The target was a thioredoxin domain-containing protein from Mortierellaceae, and the site was a largely helical patch of its surface, met by two helices of a 66-residue minibinder.

Target sequence: MAPQIASIIVECRSQEQLEQIIQNTKKVVVLYYSYAMPWGKIAEHKMHVCARALEKGNITTIPFVLVNYAEFYEYGGKIEVQPSTMIKYAAYVDGVERQTTGNSAELEGLVTGLL

Starting binder: MSLSKKEKQAKKVLKIEKKMNKLPKKSLKQIEKAKAKGDEEEKAAILNVFDEKMAVLKAEKKKVEQ

Co-folded model of the target and the binder:
């Protein structure tokens, strides 16, 4: 059986770590969420499913970064999350936010657009 | 009870929105059961069904609001 957590999932612990990953990695997918919100938990699960699918396809060069803004206070004031769901997926290419969506159904399309 | 067309439309929208707000919790209960069994394929299937149900509800809401 594959590992419980895909190797490209990164649980972000600080603003500095987030900025380092975004600036030093060609392509990055970030989820901004709160683990206390049901929509946030759904969004987190979709990150794990999508990351595992890429890993099965031997695509391991795109980190999937989890930013739980309930515990990540410094960045909270700069996040534009979808008001009804309180989540945001963002694709970064060469350190630049290229695409975003507040709709978890659009994650696969956002990731496919990076391949 | 006789309701105006506007009131019937508003009631339909609110009913759909209530379903949309409850769906994440319902799907999470199913996901937690799949997780406890270690069934990652079931978890992915539940998330696909969630997306389909949400899309149907969004389309229904849009149609009622036209």
């Amino acid at each position: 059986m594959a590992p419980q957590i895909a190797s490209i999932i990164v649980e972000c612990r600080s603003q500095e770590q987030l900025e380092q990953i975004i600036q030093n990695t060609k392509k990055v997918v970030v989820l901004y969420y709160s683990y206390a919100m049901p929509w946030g938990k759904i969004a987190e699960h979709k990150m794990h499913v999508c990351a595992r699918a890429l890993e099965k396809g031997n695509i391991t060069t795109i980190p999937f970064v989890l930013v739980n803004y309930a515990e990540f206070y410094e960045y909270g004031g700069k996040i534009e999350v979808q008001p009804s769901t309180m989540i945001k997926y963002a694709a970064y290419v060469d350190g630049v936010e290229r695409q975003t969506t507040g709709n978890s159904a659009e994650l696969e399309g956002l990731v496919t657009g990076l391949l | 009870m006789s309701l105006s067309k506007k009131e019937k439309q508003a009631k339909k929208v609110l009913k759909i929105e209530k379903k949309m707000n409850k769906l994440p919790k319902k799907s999470l209960k199913q996901i937690e059961k799949a997780k406890a069994k270690g069934d990652e394929e079931e978890k992915a299937a539940i998330l696909n069904v969630f997306d389909e149900k949400m899309a149907v509800l969004k389309a229904e809401k849009k149609k009622v609001e036209q």

At the outset, the binder's first helix lay against target P38, W39, K41, I42 and H45. Its second helix shared much of that patch and extended to target K46, V49, R52 and A105. All structures and binding outcomes here were computed, not measured. Each mutant was made from the best design so far, called the parent.

The first mutant carried S27K, replacing a first-helix serine that grazed target I42. Predicted binding was sharply reduced, and no reliable bound arrangement emerged. A long, charged lysine may have been hard to accommodate beside that hydrophobic residue.

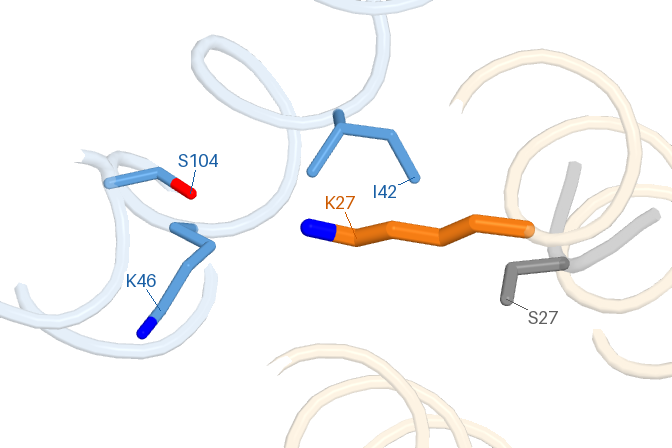
S27K is overlaid on the parent's pose, with the old side chain in gray, the new one in orange, and target I42, K46 and S104 in blue. Each close-up shows one of several predicted models, with close polar atoms joined by dashes; some don't hold up in repeat predictions, and the text doesn't count them.

In the second helix, K43Y replaced a lysine resting on target H45 and V49. This was expected to enhance affinity, and the mutant became the parent. The tyrosine kept both contacts and added a hydrogen bond to target H45, although binder E40 stopped packing against target R52. The ring probably helped by offering a broad surface together with a polar group.

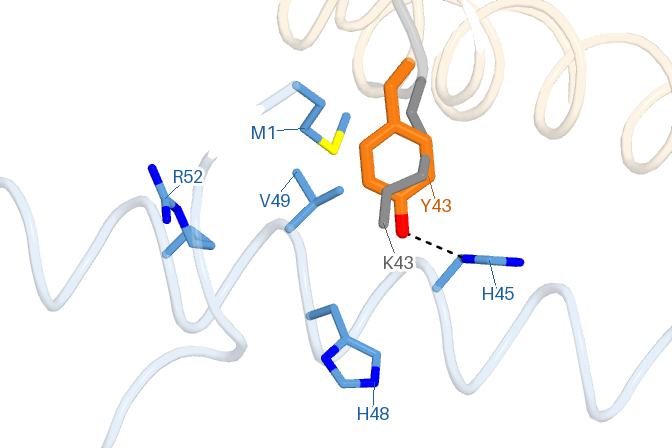
K43Y is shown with target H45, V49 and R52.

Next came P24S with K35H. The binder's proline had rested on target P38 and W39, while its lysine brushed target M1 and H45. The predicted effect was strongly negative. The binder could not be placed with confidence, and neither substitution could be singled out.

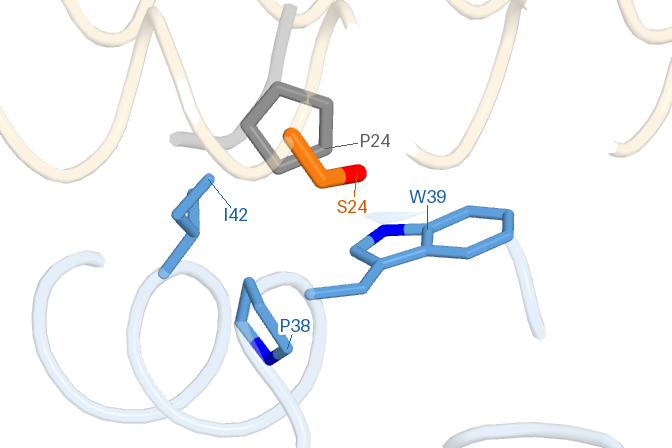
P24S is shown beside target P38, W39 and I42.

P24W changed the same proline, accompanied by E40Y at a glutamate that formed salt bridges with target R52 and K56. The pair was predicted to be very damaging and gave no dependable complex. Crowding by tryptophan or loss of the charge pairing could have been responsible.

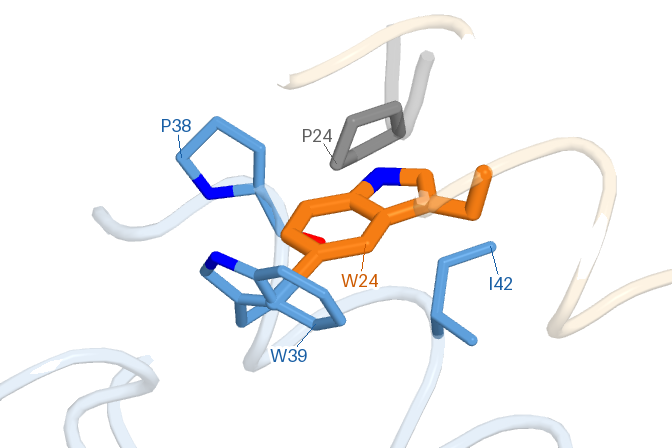
P24W appears with target P38, W39 and I42.

Another mutant combined P24S, at that proline against target P38 and W39, with K58L, at a second-helix lysine that only just reached target N103. Predicted binding was improved, and both substitutions were carried forward. The serine retained the proline's partners, and the leucine settled against target W39 and N103. Binder M20, I31 and K35 gained packing against target W39, I42 and H45, respectively, while binder L47 lost target I42. Leucine plausibly suited the tryptophan's nonpolar surface, but its contribution was not isolated.

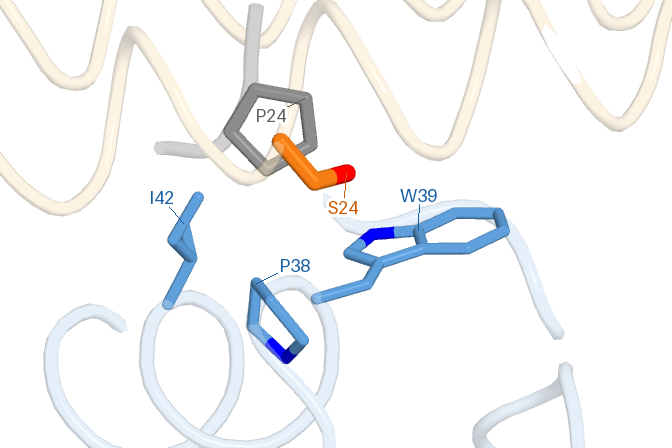
P24S is drawn next to target P38, W39 and I42.

E40Y was then tried alone, in a parent whose glutamate only skimmed target R52. It was expected to reduce affinity greatly. The tyrosine lay against target P3, and binder D51 lost its packing with target K46. An acidic side chain may have suited this basic neighborhood better, even without a close salt bridge.

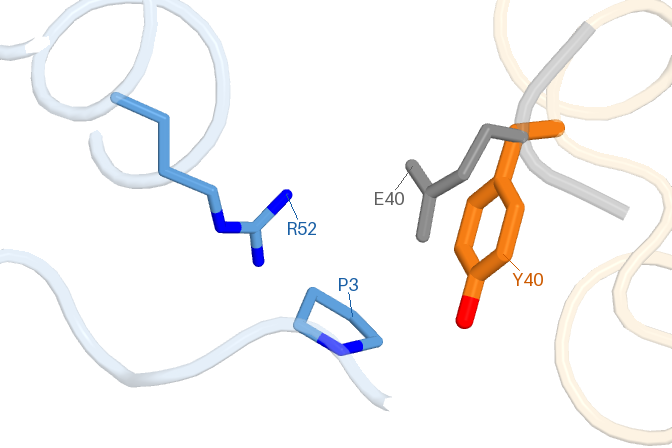
E40Y is shown with target P3 and R52.

L47Y enlarged a second-helix leucine that leaned on target K46. Here the predicted effect was strongly negative. The tyrosine reached target I42, H45 and K46, but binder Y43 lost its hydrogen bond to target H45, and binder D51 its packing with target K46. The larger ring apparently made its contacts at its neighbors' expense.

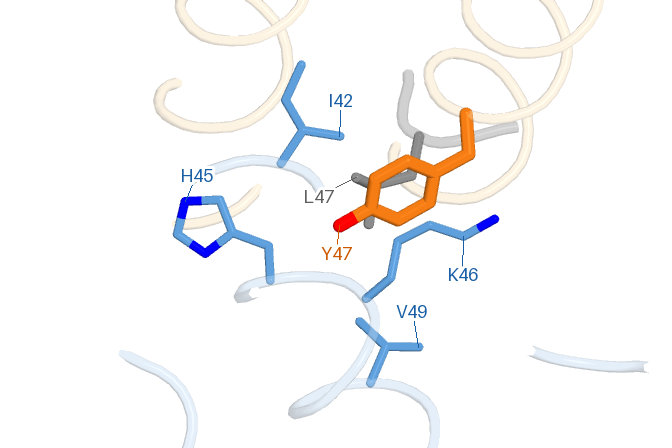
L47Y appears among target I42, H45, K46 and V49.

K61R exchanged one positive side chain for another at a second-helix position with no stable target contact. Predicted binding was essentially unchanged, so the parent stayed. The arginine merely grazed target S84, presumably too lightly to matter.

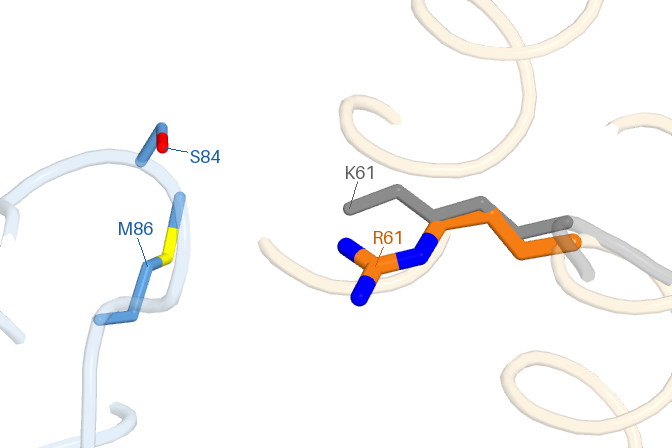
K61R is drawn with target S84 and M86.

F50M replaced a second-helix phenylalanine seated against target W39 and I42. This was predicted to be severely damaging, and no convincing bound position was found. Methionine is also hydrophobic, so the ring's shape and rigidity may have been what counted.

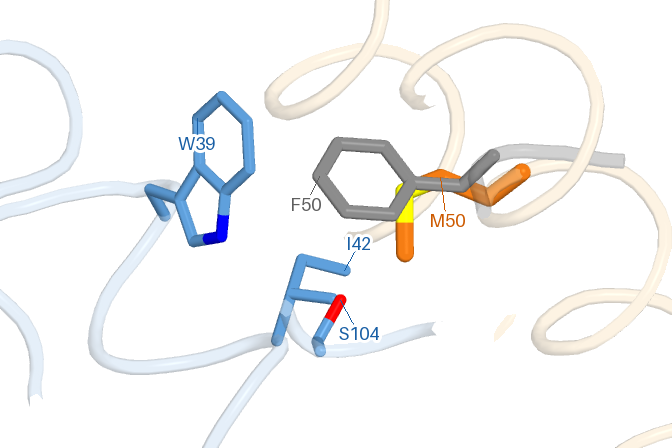
F50M is shown near target W39, I42 and S104.

At the adjacent binder position, D51I removed an aspartate that formed a salt bridge with target K46, hydrogen-bonded to target S104 and touched target A105. Predicted binding was greatly reduced, leaving the binder's placement uncertain. Isoleucine's side chain can make neither polar interaction, which was the likely cost.

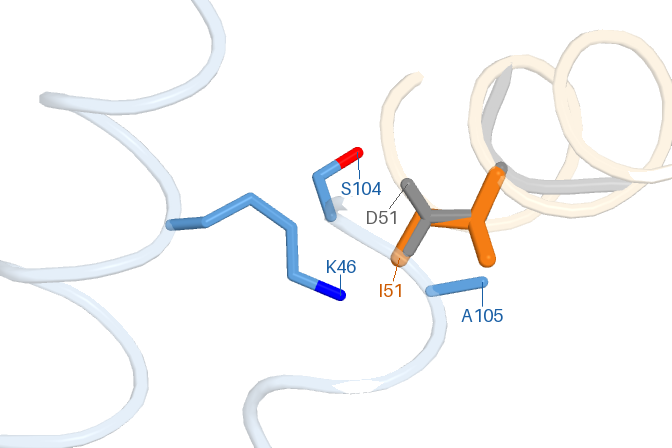
D51I is overlaid on the parent's pose beside target K46, S104 and A105.

I46A shortened a second-helix isoleucine that had no lasting contact with the target. It was predicted to be advantageous, and this mutant became the parent. The alanine made no lasting contact either, so the interface contacts did not explain the gain.

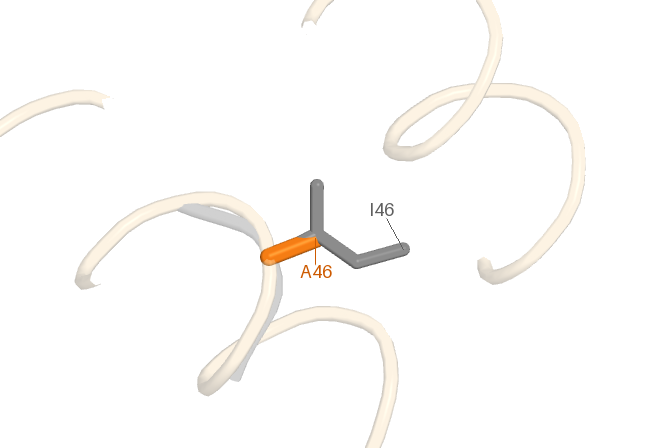
I46A is shown with no target residue close enough to draw.

E17D and K35H came together in the first helix, where the glutamate had no regular target partner and the lysine lay against target H45. The pair was predicted to be tolerated, without gain, and was not kept. The aspartate remained unengaged, the histidine met target P3 and H45, and binder E32 gained a hydrogen bond to target H45. Extra contacts thus did not guarantee a better prediction.

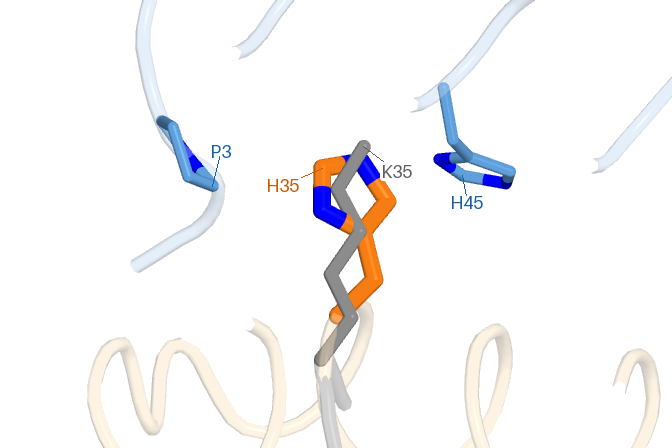
K35H appears beside target P3 and H45.

E17D was also paired with E65L, both at binder glutamates lacking steady target contacts. Predicted binding stayed about level, and the parent was retained. Neither new side chain engaged the target, which probably explained the indifference.

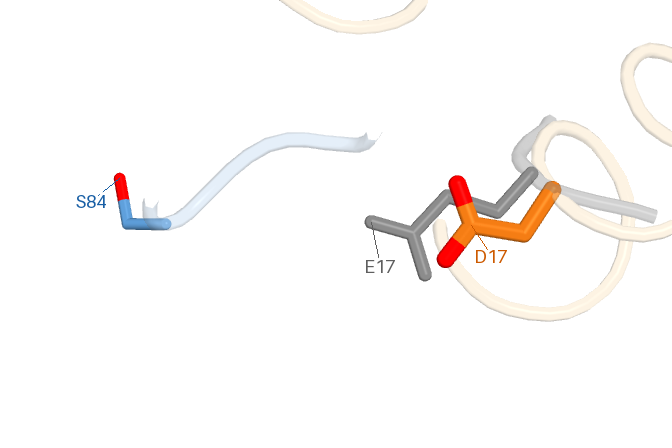
E17D is drawn with target S84.

L28G removed a first-helix side chain nestled against target P38, K41 and I42. The substitution was expected to reduce affinity. Glycine kept only a glancing contact with target I42. Binder E32 gained a hydrogen bond to target H45 and binder K61 packed against target S84, but these seemingly could not replace the leucine's hydrophobic bulk.

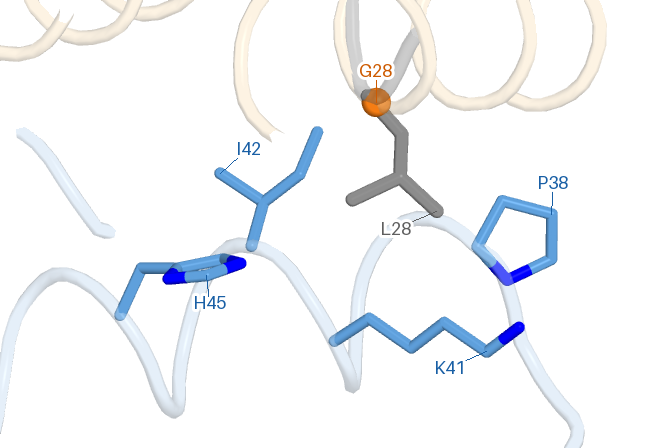
L28G is shown with target P38, K41, I42 and H45.

E17S took the charge off binder position 17, which had no consistent target partner. The predicted effect was neutral, and the substitution was dropped. The serine likewise found no partner, and binder L47 lost its contact with target K46 at no evident cost.

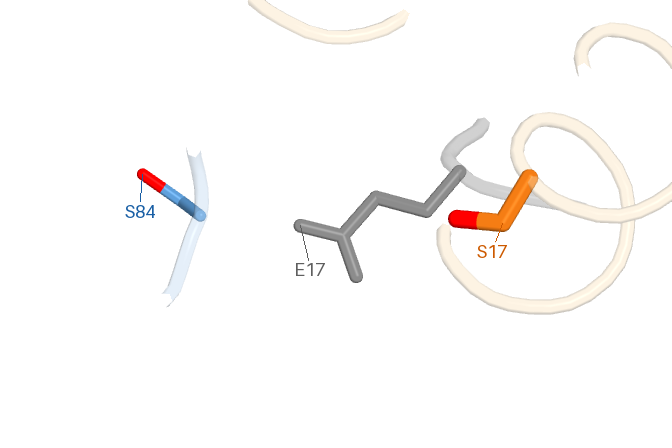
E17S appears with target S84.

F50Y and K61G altered the second helix, where the phenylalanine now rested on target I42 and the lysine brushed target S84. Together they were expected to reduce affinity sharply. The tyrosine still met target I42 and the glycine had no stable contact, but the binder shifted, and its M20 and M54 both lost target W39. Either the added hydroxyl or a helix loosened by glycine might have caused the shift.

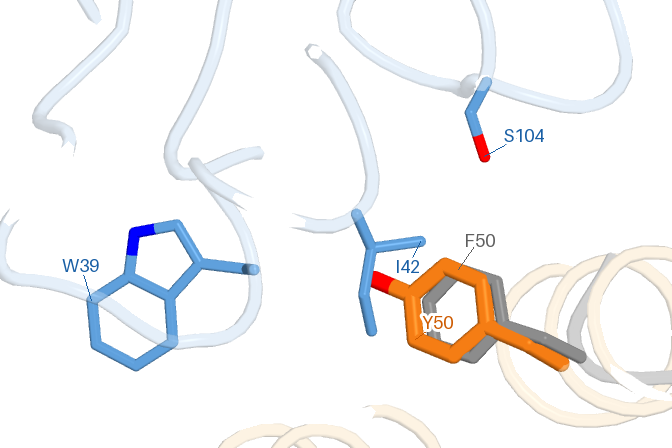
F50Y is drawn near target W39, I42 and S104.

I31F introduced a ring where a first-helix isoleucine fitted against target I42 and H45. It was predicted to be highly damaging, with no trustworthy bound structure. The space was perhaps too tight for phenylalanine.

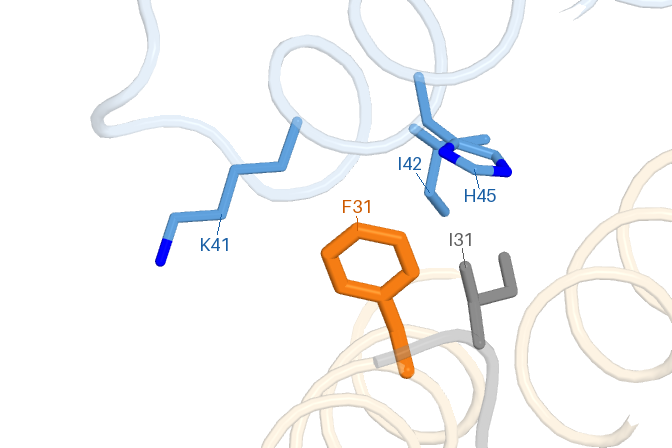
I31F is shown with target K41, I42 and H45.

K35H was tried alone, replacing the binder lysine that lay against target H45. Predicted binding was about the same, and the parent stood. The histidine preserved that contact, while binder L47 lost target K46. Since P24S had also been accommodated, the earlier setback with this pair may have depended on the combination or the surrounding sequence.

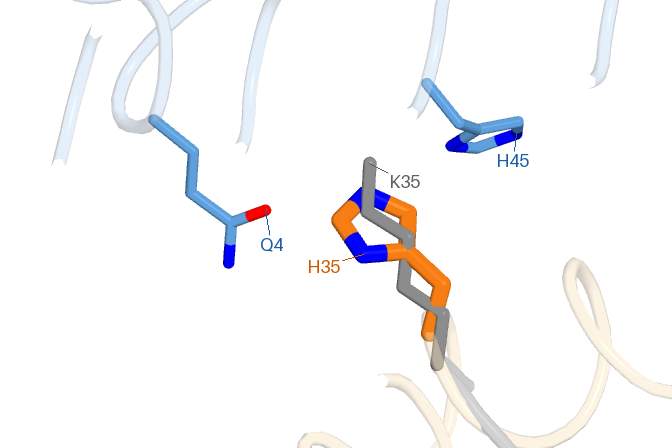
K35H appears with target Q4 and H45.

K12Q neutralized a first-helix lysine with no persistent target contact. It was predicted to be tolerated but brought no advantage, and was not kept. The glutamine also stayed out of the interface, the likely reason so little changed.

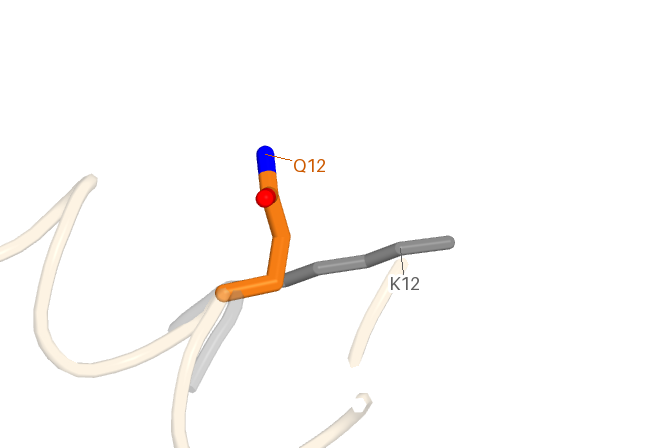
K12Q is shown with no target residue near enough to draw.

The best design overall carried P24S, K43Y, I46A and K58L. Its predicted binding was greatly improved over the start, and its interface was modelled with confidence.

Final binder: MSLSKKEKQAKKVLKIEKKMNKLSKKSLKQIEKAKAKGDEEEYAAALNVFDEKMAVLLAEKKKVEQ

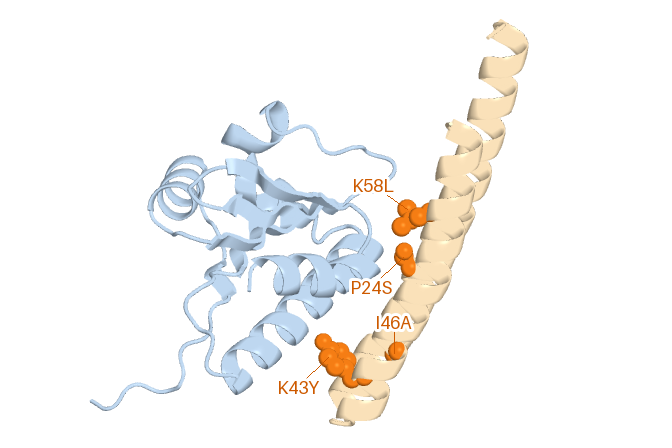
The whole final complex is shown with the target in pale blue, the binder in pale orange, and side chains that differ from the start as orange spheres.

For this target, the predictions favored mostly nonpolar cover over its P38, W39 and I42. That meant leucine at binder position 28, isoleucine at 31 and phenylalanine at 50, supported by methionines at 20 and 54. Serine at 24 and leucine at 58 were favored as a pair, the leucine ending up against target N103. Around that core, the predictions preferred tyrosine at binder 43 to pack and hydrogen-bond with target H45, aspartate at 51 for target K46 and S104, and, away from the interface, alanine at 46. They disfavored lysine at binder 27, the aromatic replacements tried at 31, 40 and 47, and giving up the side chain at 28, the ring at 50 or the acidic group at 51.